The target was a secreted protein from Streptomyces, or possibly one domain of it. Its site combined a helical stretch, a connecting loop and β-strands, and was largely nonpolar, with acidic side chains in and near the helical part.

Target sequence: MRVELIQRAANVLFEVPDDVHEEIITLITAVAEDPMAQVPGVAAAFGDWCWLVYTTRGDVIEVLDAGCAR

The starting binder was a nanobody of 119 residues: EVQLVESGGGVVQPGRSLRLSCAASGFTLSRYAMSWVRQAPGKGLEWIGDIDTDGTTDYNPSLKSLVTISRDDSTNTLYLQMNSLRAEDTAIYYCAKSYRGKGLIFDLWGKGTLVTVSS

The two are predicted to dock like this:
Amino acid sequence: MRVELIQRAANVLFEVPDDVHEEIITLITAVAEDPMAQVPGVAAAFGDWCWLVYTTRGDVIEVLDAGCAR
Amino acid sequence: EVQLVESGGGVVQPGRSLRLSCAASGFTLSRYAMSWVRQAPGKGLEWIGDIDTDGTTDYNPSLKSLVTISRDDSTNTLYLQMNSLRAEDTAIYYCAKSYRGKGLIFDLWGKGTLVTVSS
């Protein structure tokens, strides 16, 4: 699976502290490696304190939004 | 058709309680972990808690004293009880079908129900 970020999600990753960036990347990787997470429609993933909203489009995971509670 | 429909939102005064419902169709709720999540205006997603297939609940520690998740298998309905509501609890509340992979994955969402806590 390849990963693409729309502008909003890319902006979040550019602006967050390094530890938040790491958890968001870990979540993206987890979705890319889990076929059960790759469903039609809009889905979300939650880690320890960060989250992402994404959709699956063919062999591409499109990250629509991401954030962190801390 | 497989879907989740939230209801029970509305305008409530601070300090009051509210119970939200989530009706599932096209699948049996108790076969999946189910979660509640909310999004306040201008803020990100906040996980509230979940109920696992065996009925075990887990909650966001910051909300644990204020919320209770339950499930009625005979009506295929998930509930969120919220107490002592505050203005910061104003949000769209969603229920979601979930499973735990590396992280908690929500693979089906409802459209949400709006709760506005205002005088």

Numbering runs sequentially along each chain and follows no antibody scheme. Every structure and outcome here was computed, and none was confirmed by experiment.

At the start, the binder's third complementarity-determining region (CDR3) paired with a target strand, forming backbone hydrogen bonds from Leu104 to target Phe46 and from Phe106 to target Ala44. The binder's framework residues Val37, Leu45 and Trp47 gathered around target Phe46, while its Tyr99 reached target Asp34, Met36 and Ala37. This design served as the first running best.

## Variant 1: Leu104Tyr

Leu104Tyr, in CDR3, scored below the running best. Leucine had made a backbone hydrogen bond to target Phe46, and with tyrosine the binder could not be placed reliably. Tyrosine offers the same backbone groups, so its large ring was the likely obstacle.

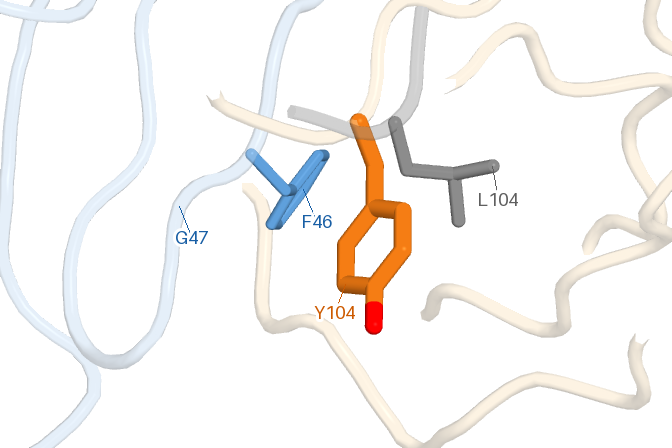
Leu104Tyr, with the old side chain in gray, the new one in orange, and target Phe46 and Gly47 in blue. The close-ups each come from a single predicted structure, whose polar contacts are dashed; only those that persist from model to model count as bonds in the text.

## Variant 2: Tyr99Trp

The CDR3 mutation Tyr99Trp was inferior by the score. Tyrosine had hydrogen-bonded to target Asp34 and to the backbone of Met36 and Ala37, while resting against the latter two. Tryptophan gave no dependable binding geometry, perhaps because it is bulkier and lacks the hydroxyl group.

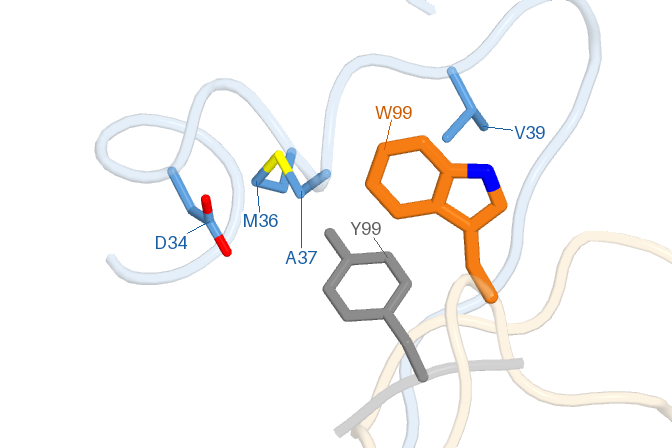
Tyr99Trp beside target Asp34, Met36, Ala37 and Val39.

## Variant 3: Leu104Ile

With Leu104Ile, the design scored below the running best. Its placement became uncertain, including the backbone bond to target Phe46. Isoleucine matches leucine in size but branches at the β-carbon, next to the backbone, where it may have crowded the pairing.

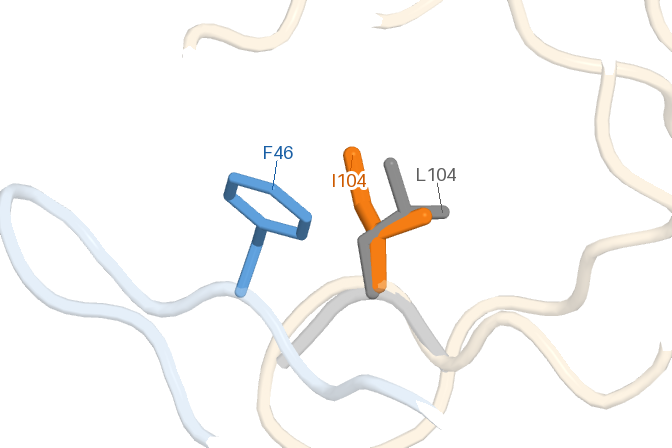
Leu104Ile next to target Phe46.

## Variant 4: Gly101Val

By the score, Gly101Val in CDR3 was inferior to the running best. Glycine had only grazed target Asp34, yet valine left the complex poorly defined. Glycine can adopt backbone angles that strain other residues, and the loop may have needed that freedom.

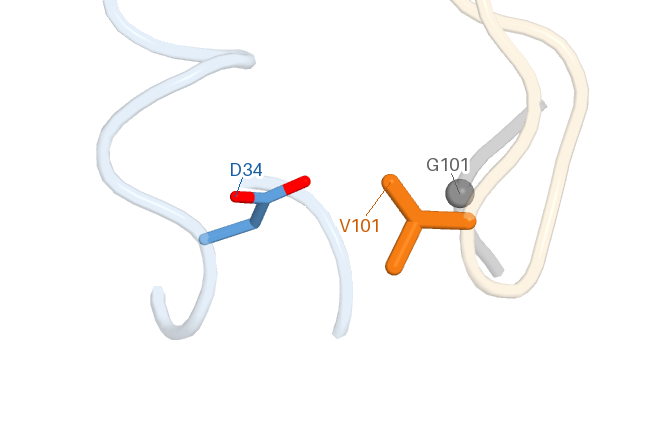
Gly101Val with target Asp34.

## Variant 5: Gly101Met

Gly101Met also scored below the running best. Glycine's faint contact with target Asp34 gave way to an unreliable placement. Since flexible methionine and branched valine both did poorly, the position probably had little tolerance for a side chain.

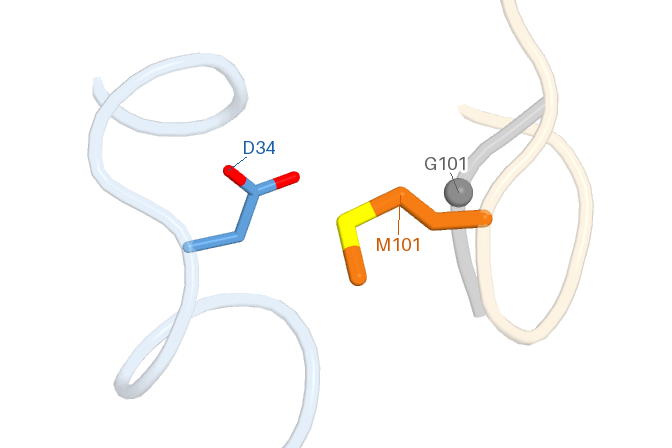
Gly101Met near target Asp34.

## Variant 6: Ala33Leu

Ala33Leu, in the binder's CDR1, scored above the starting design and became the running best. Neither residue touched the target consistently, so the contacts did not explain the gain. An indirect effect on packing within the nanobody was one possibility.

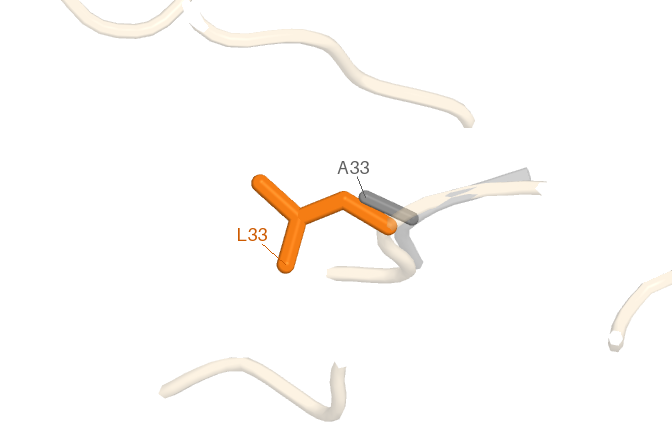
Ala33Leu, with no target residue close enough to draw.

## Variant 7: Leu104Tyr

Repeated on the design carrying Leu33, Leu104Tyr scored far below the running best. Leucine's backbone bond to target Phe46 again gave way to an uncertain complex, suggesting that the CDR1 mutation had made no room for the ring.

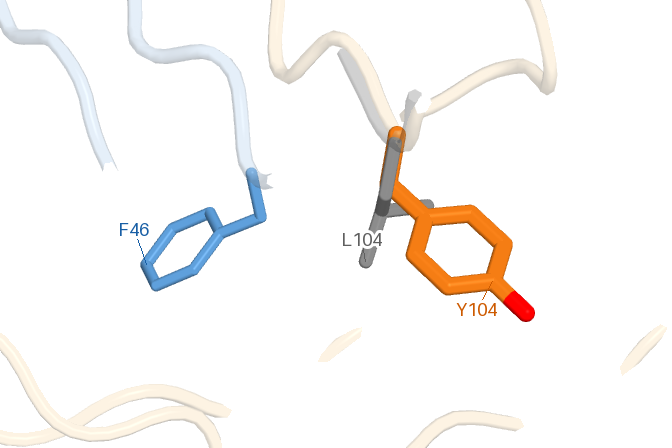
Leu104Tyr alongside target Phe46.

## Variant 8: Asp107Met

Asp107Met, in CDR3, scored about level with the running best and was not kept. Both side chains lay against target Val39. That contact apparently neither required the negative charge nor profited from a more hydrophobic partner.

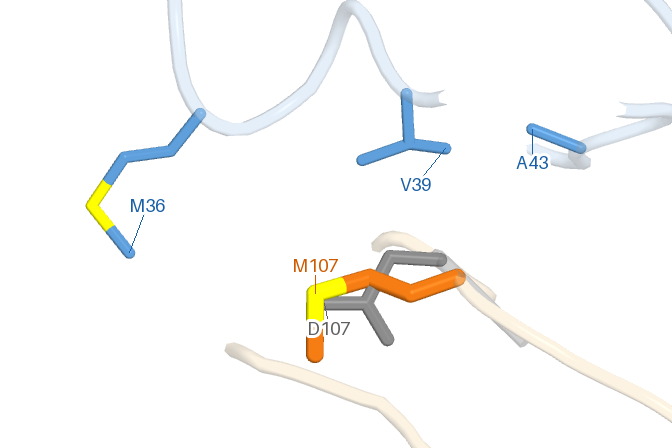
Asp107Met with target Met36, Val39 and Ala43.

## Variant 9: Tyr99Arg

Tyr99Arg proved far inferior by the score. Tyrosine had hydrogen-bonded to target Asp34 and the Ala37 backbone and leaned on Met36, whereas arginine yielded no trustworthy arrangement. Arginine could in principle pair with aspartate, but this result and the tryptophan one suggested that tyrosine's particular shape and hydroxyl mattered more.

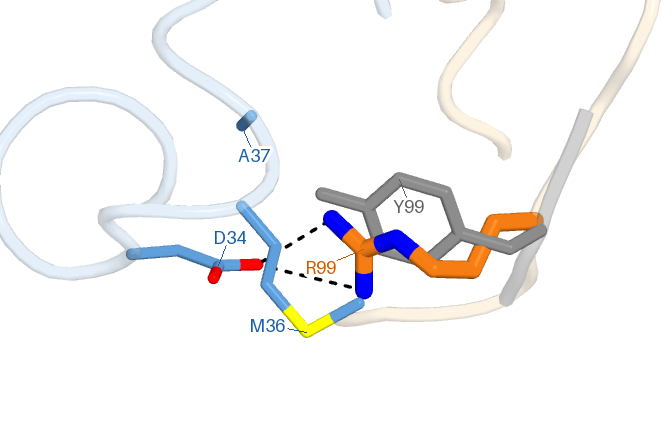
Tyr99Arg near target Asp34, Met36 and Ala37.

## Variant 10: Leu104Phe

The Leu104Phe design scored far below the running best. The pairing with target Phe46 could no longer be modelled with confidence. Phenylalanine is tyrosine without the hydroxyl, which pointed to the ring as their shared problem.

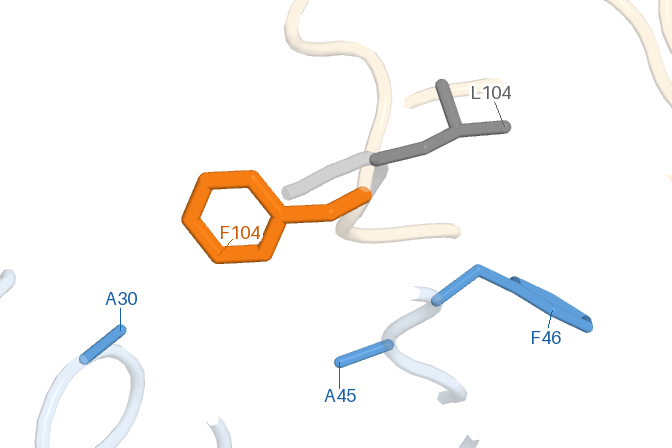
Leu104Phe with target Ala30, Ala45 and Phe46.

## Variant 11: Lys102Ile

Lys102Ile, in CDR3, was far inferior to the running best by the score. Lysine had rested on target Ala30, and isoleucine left the binder's position unresolved. A nonpolar residue might seem a good partner for alanine, but lysine's reach, flexibility or charge may have been needed.

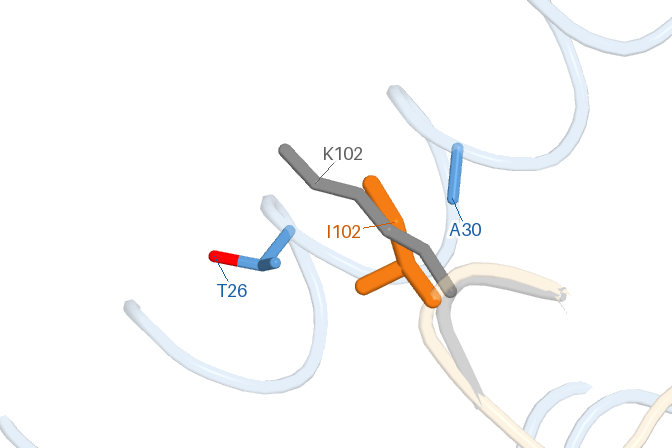
Lys102Ile beside target Thr26 and Ala30.

## Variant 12: Phe106Ala

Phe106Ala, in CDR3, scored far below the running best. Phenylalanine had formed a backbone bond to target Ala44 and packed against Ala44 and Phe46. With only a methyl group left, no reliable complex emerged, suggesting that the strand pairing needed support from side-chain packing.

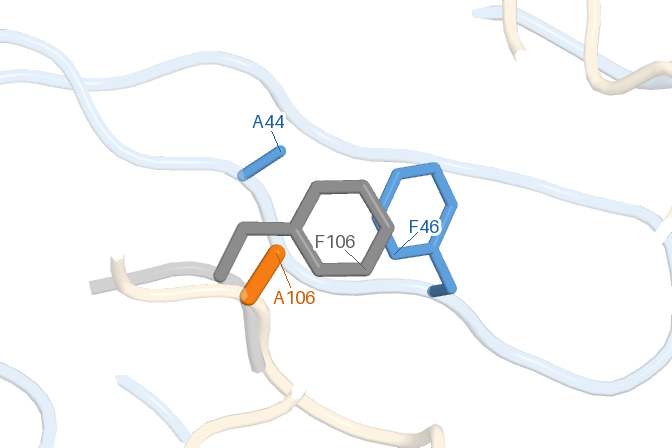
Phe106Ala with target Ala44 and Phe46.

## Variant 13: Gly103Val

Gly103Val, in CDR3, was far superior by the score and joined Leu33 in the running best. Glycine had merely brushed target Phe46, whereas valine packed against Leu27 and Ala30 on the target helix. Binder Leu104 also gained packing on target Phe46, while binder Lys102 lost its contact with target Ala30. Valine probably covered nonpolar surface that glycine had left open.

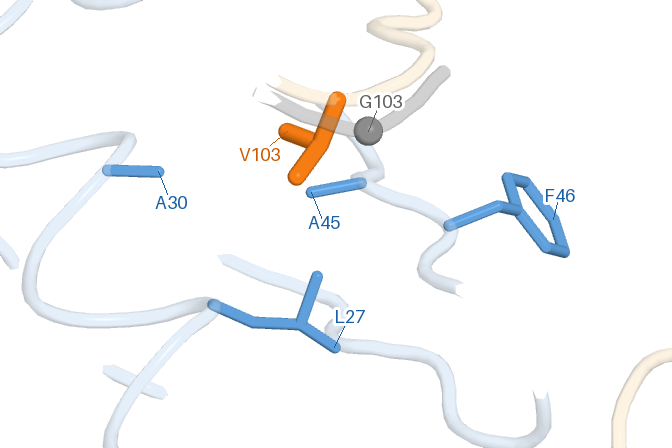
Gly103Val among target Leu27, Ala30, Ala45 and Phe46.

## Variant 14: Phe106Leu

Phe106Leu scored above the running best and was carried forward with Leu33 and Val103. Leucine kept the backbone bond to target Ala44 and the packing on Ala44 and Phe46, so no new contact explained the gain. Given the alanine result, the position seemed to need hydrophobic bulk, though not an aromatic ring.

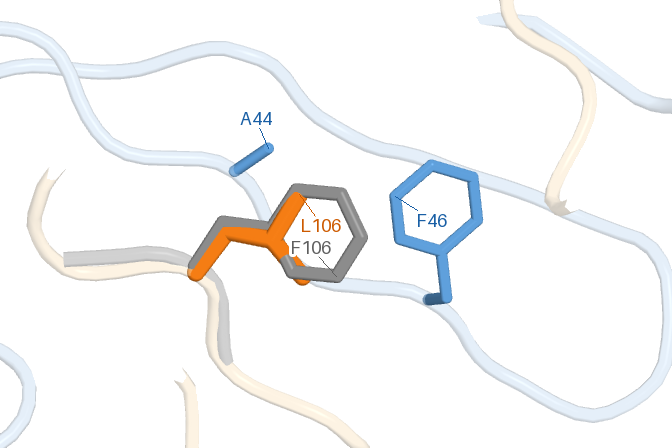
Phe106Leu beside target Ala44 and Phe46.

## Variant 15: Leu104Ser

Leu104Ser was inferior by the score. Serine preserved the backbone bond to target Phe46 but lost the packing against it, and binder Tyr99 stopped packing on target Asp34. So short a side chain may have supported the loop less well.

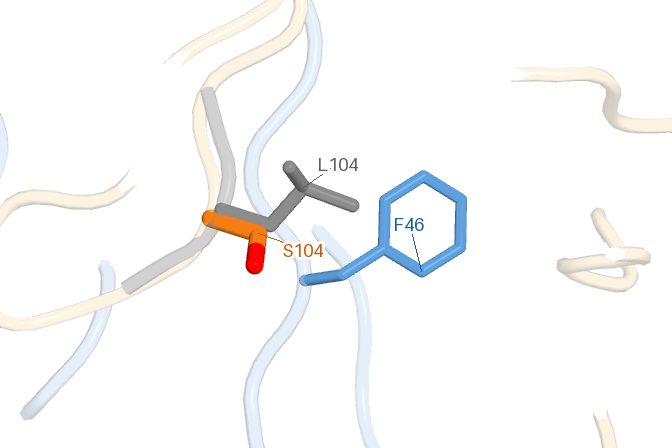
Leu104Ser next to target Phe46.

## Variant 16: Leu104Glu

Leu104Glu left the score about unchanged, and leucine stayed. Like serine, glutamate kept the backbone bond to target Phe46 without the packing, so that loss alone could not explain serine's result. A preference for medium length without a ring or β-branch would fit every variant here, although they were tried on different backgrounds.

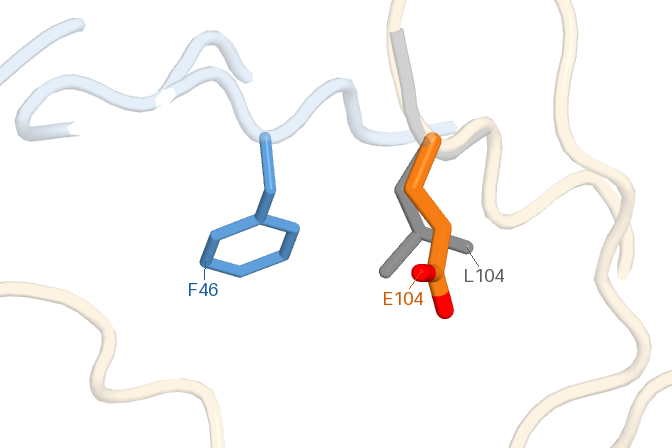
Leu104Glu with target Phe46.

## Variant 17: Ile105Leu

The CDR3 mutation Ile105Leu scored far below the running best. Leucine still touched target Ala37 and Ala45, but binder Tyr99 lost its hydrogen bonds to target Asp34 and the Ala37 backbone, along with its packing on Asp34. Moving one methyl branch apparently disturbed the seating of another part of the loop.

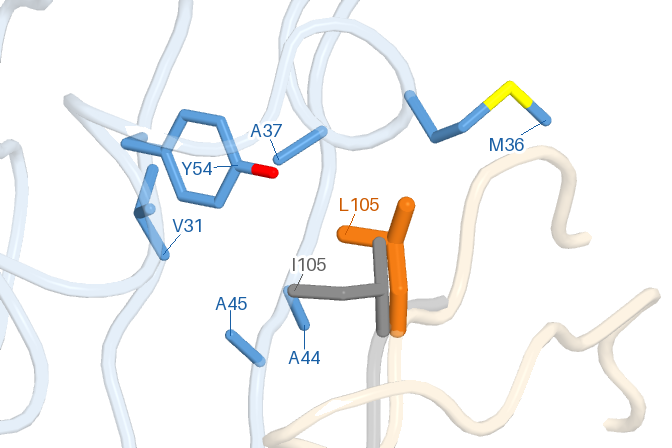
Ile105Leu among target Val31, Met36, Ala37, Ala44, Ala45 and Tyr54.

## Variant 18: Arg100Lys

Arg100Lys, in CDR3, roughly tied with the running best and was not adopted. Neither residue made lasting contact with the target, and the positive charge was retained, which probably left the interface undisturbed.

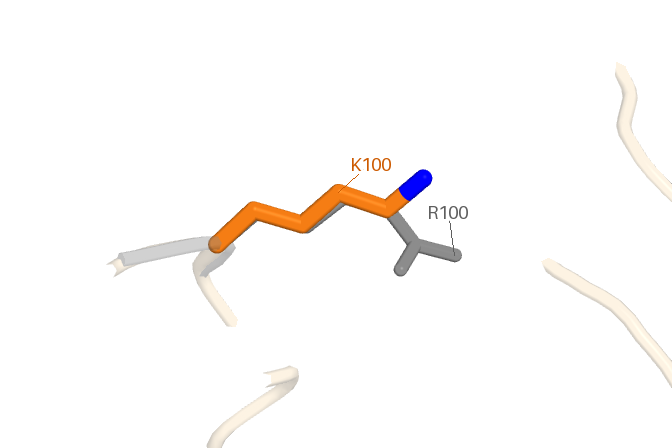
Arg100Lys, with no target residue near enough to show.

## The final design

The overall best carried Ala33Leu/Gly103Val/Phe106Leu. It scored far above the starting design, and its interface was predicted with confidence.

Final sequence: EVQLVESGGGVVQPGRSLRLSCAASGFTLSRYLMSWVRQAPGKGLEWIGDIDTDGTTDYNPSLKSLVTISRDDSTNTLYLQMNSLRAEDTAIYYCAKSYRGKVLILDLWGKGTLVTVSS

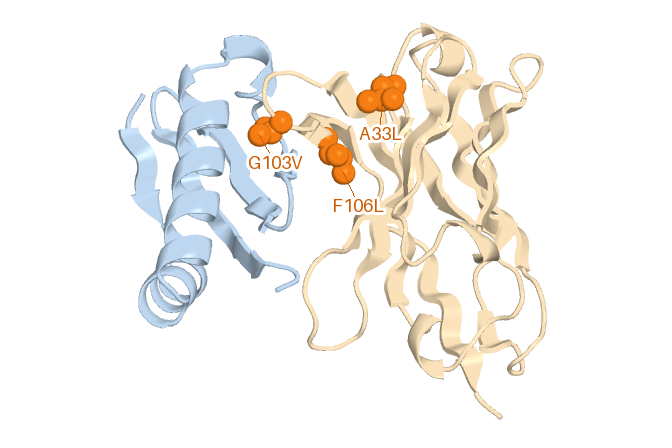
The whole final complex, with the target in pale blue, the binder in pale orange and the Ala33Leu/Gly103Val/Phe106Leu side chains as orange spheres.

## What this target wants from a binder

The predictions favored a CDR3 whose backbone at positions 104 and 106 paired with target Phe46 and Ala44, surrounded by nonpolar packing. From the framework, binder Val37, Leu45 and Trp47 enclosed target Phe46, and Leu45 also reached target Trp51 and Val53. Binder Trp109 covered target Val42 and Ala44 and hydrogen-bonded to the Val42 backbone.

Within CDR3, they favored valine at 103 against target Leu27 and Ala30, leucine or glutamate at 104, isoleucine at 105, and a substantial hydrophobic residue at 106, where leucine did best. The target's acidic residues were met by binder Tyr99, hydrogen-bonded to Asp34, and binder Lys102, which formed a salt bridge with Glu33 in the final model. Leucine was preferred at binder position 33 without steady target contact, while positions 100 and 107 each tolerated the one mutation tried.

The predictions argued against replacing Tyr99 or Gly101, putting isoleucine at 102, using an aromatic, β-branched or very short side chain at 104, or trimming 106 to alanine. They also disfavored swapping leucine and isoleucine at 104 or 105, where side-chain shape appeared to matter even when size and hydrophobicity were preserved.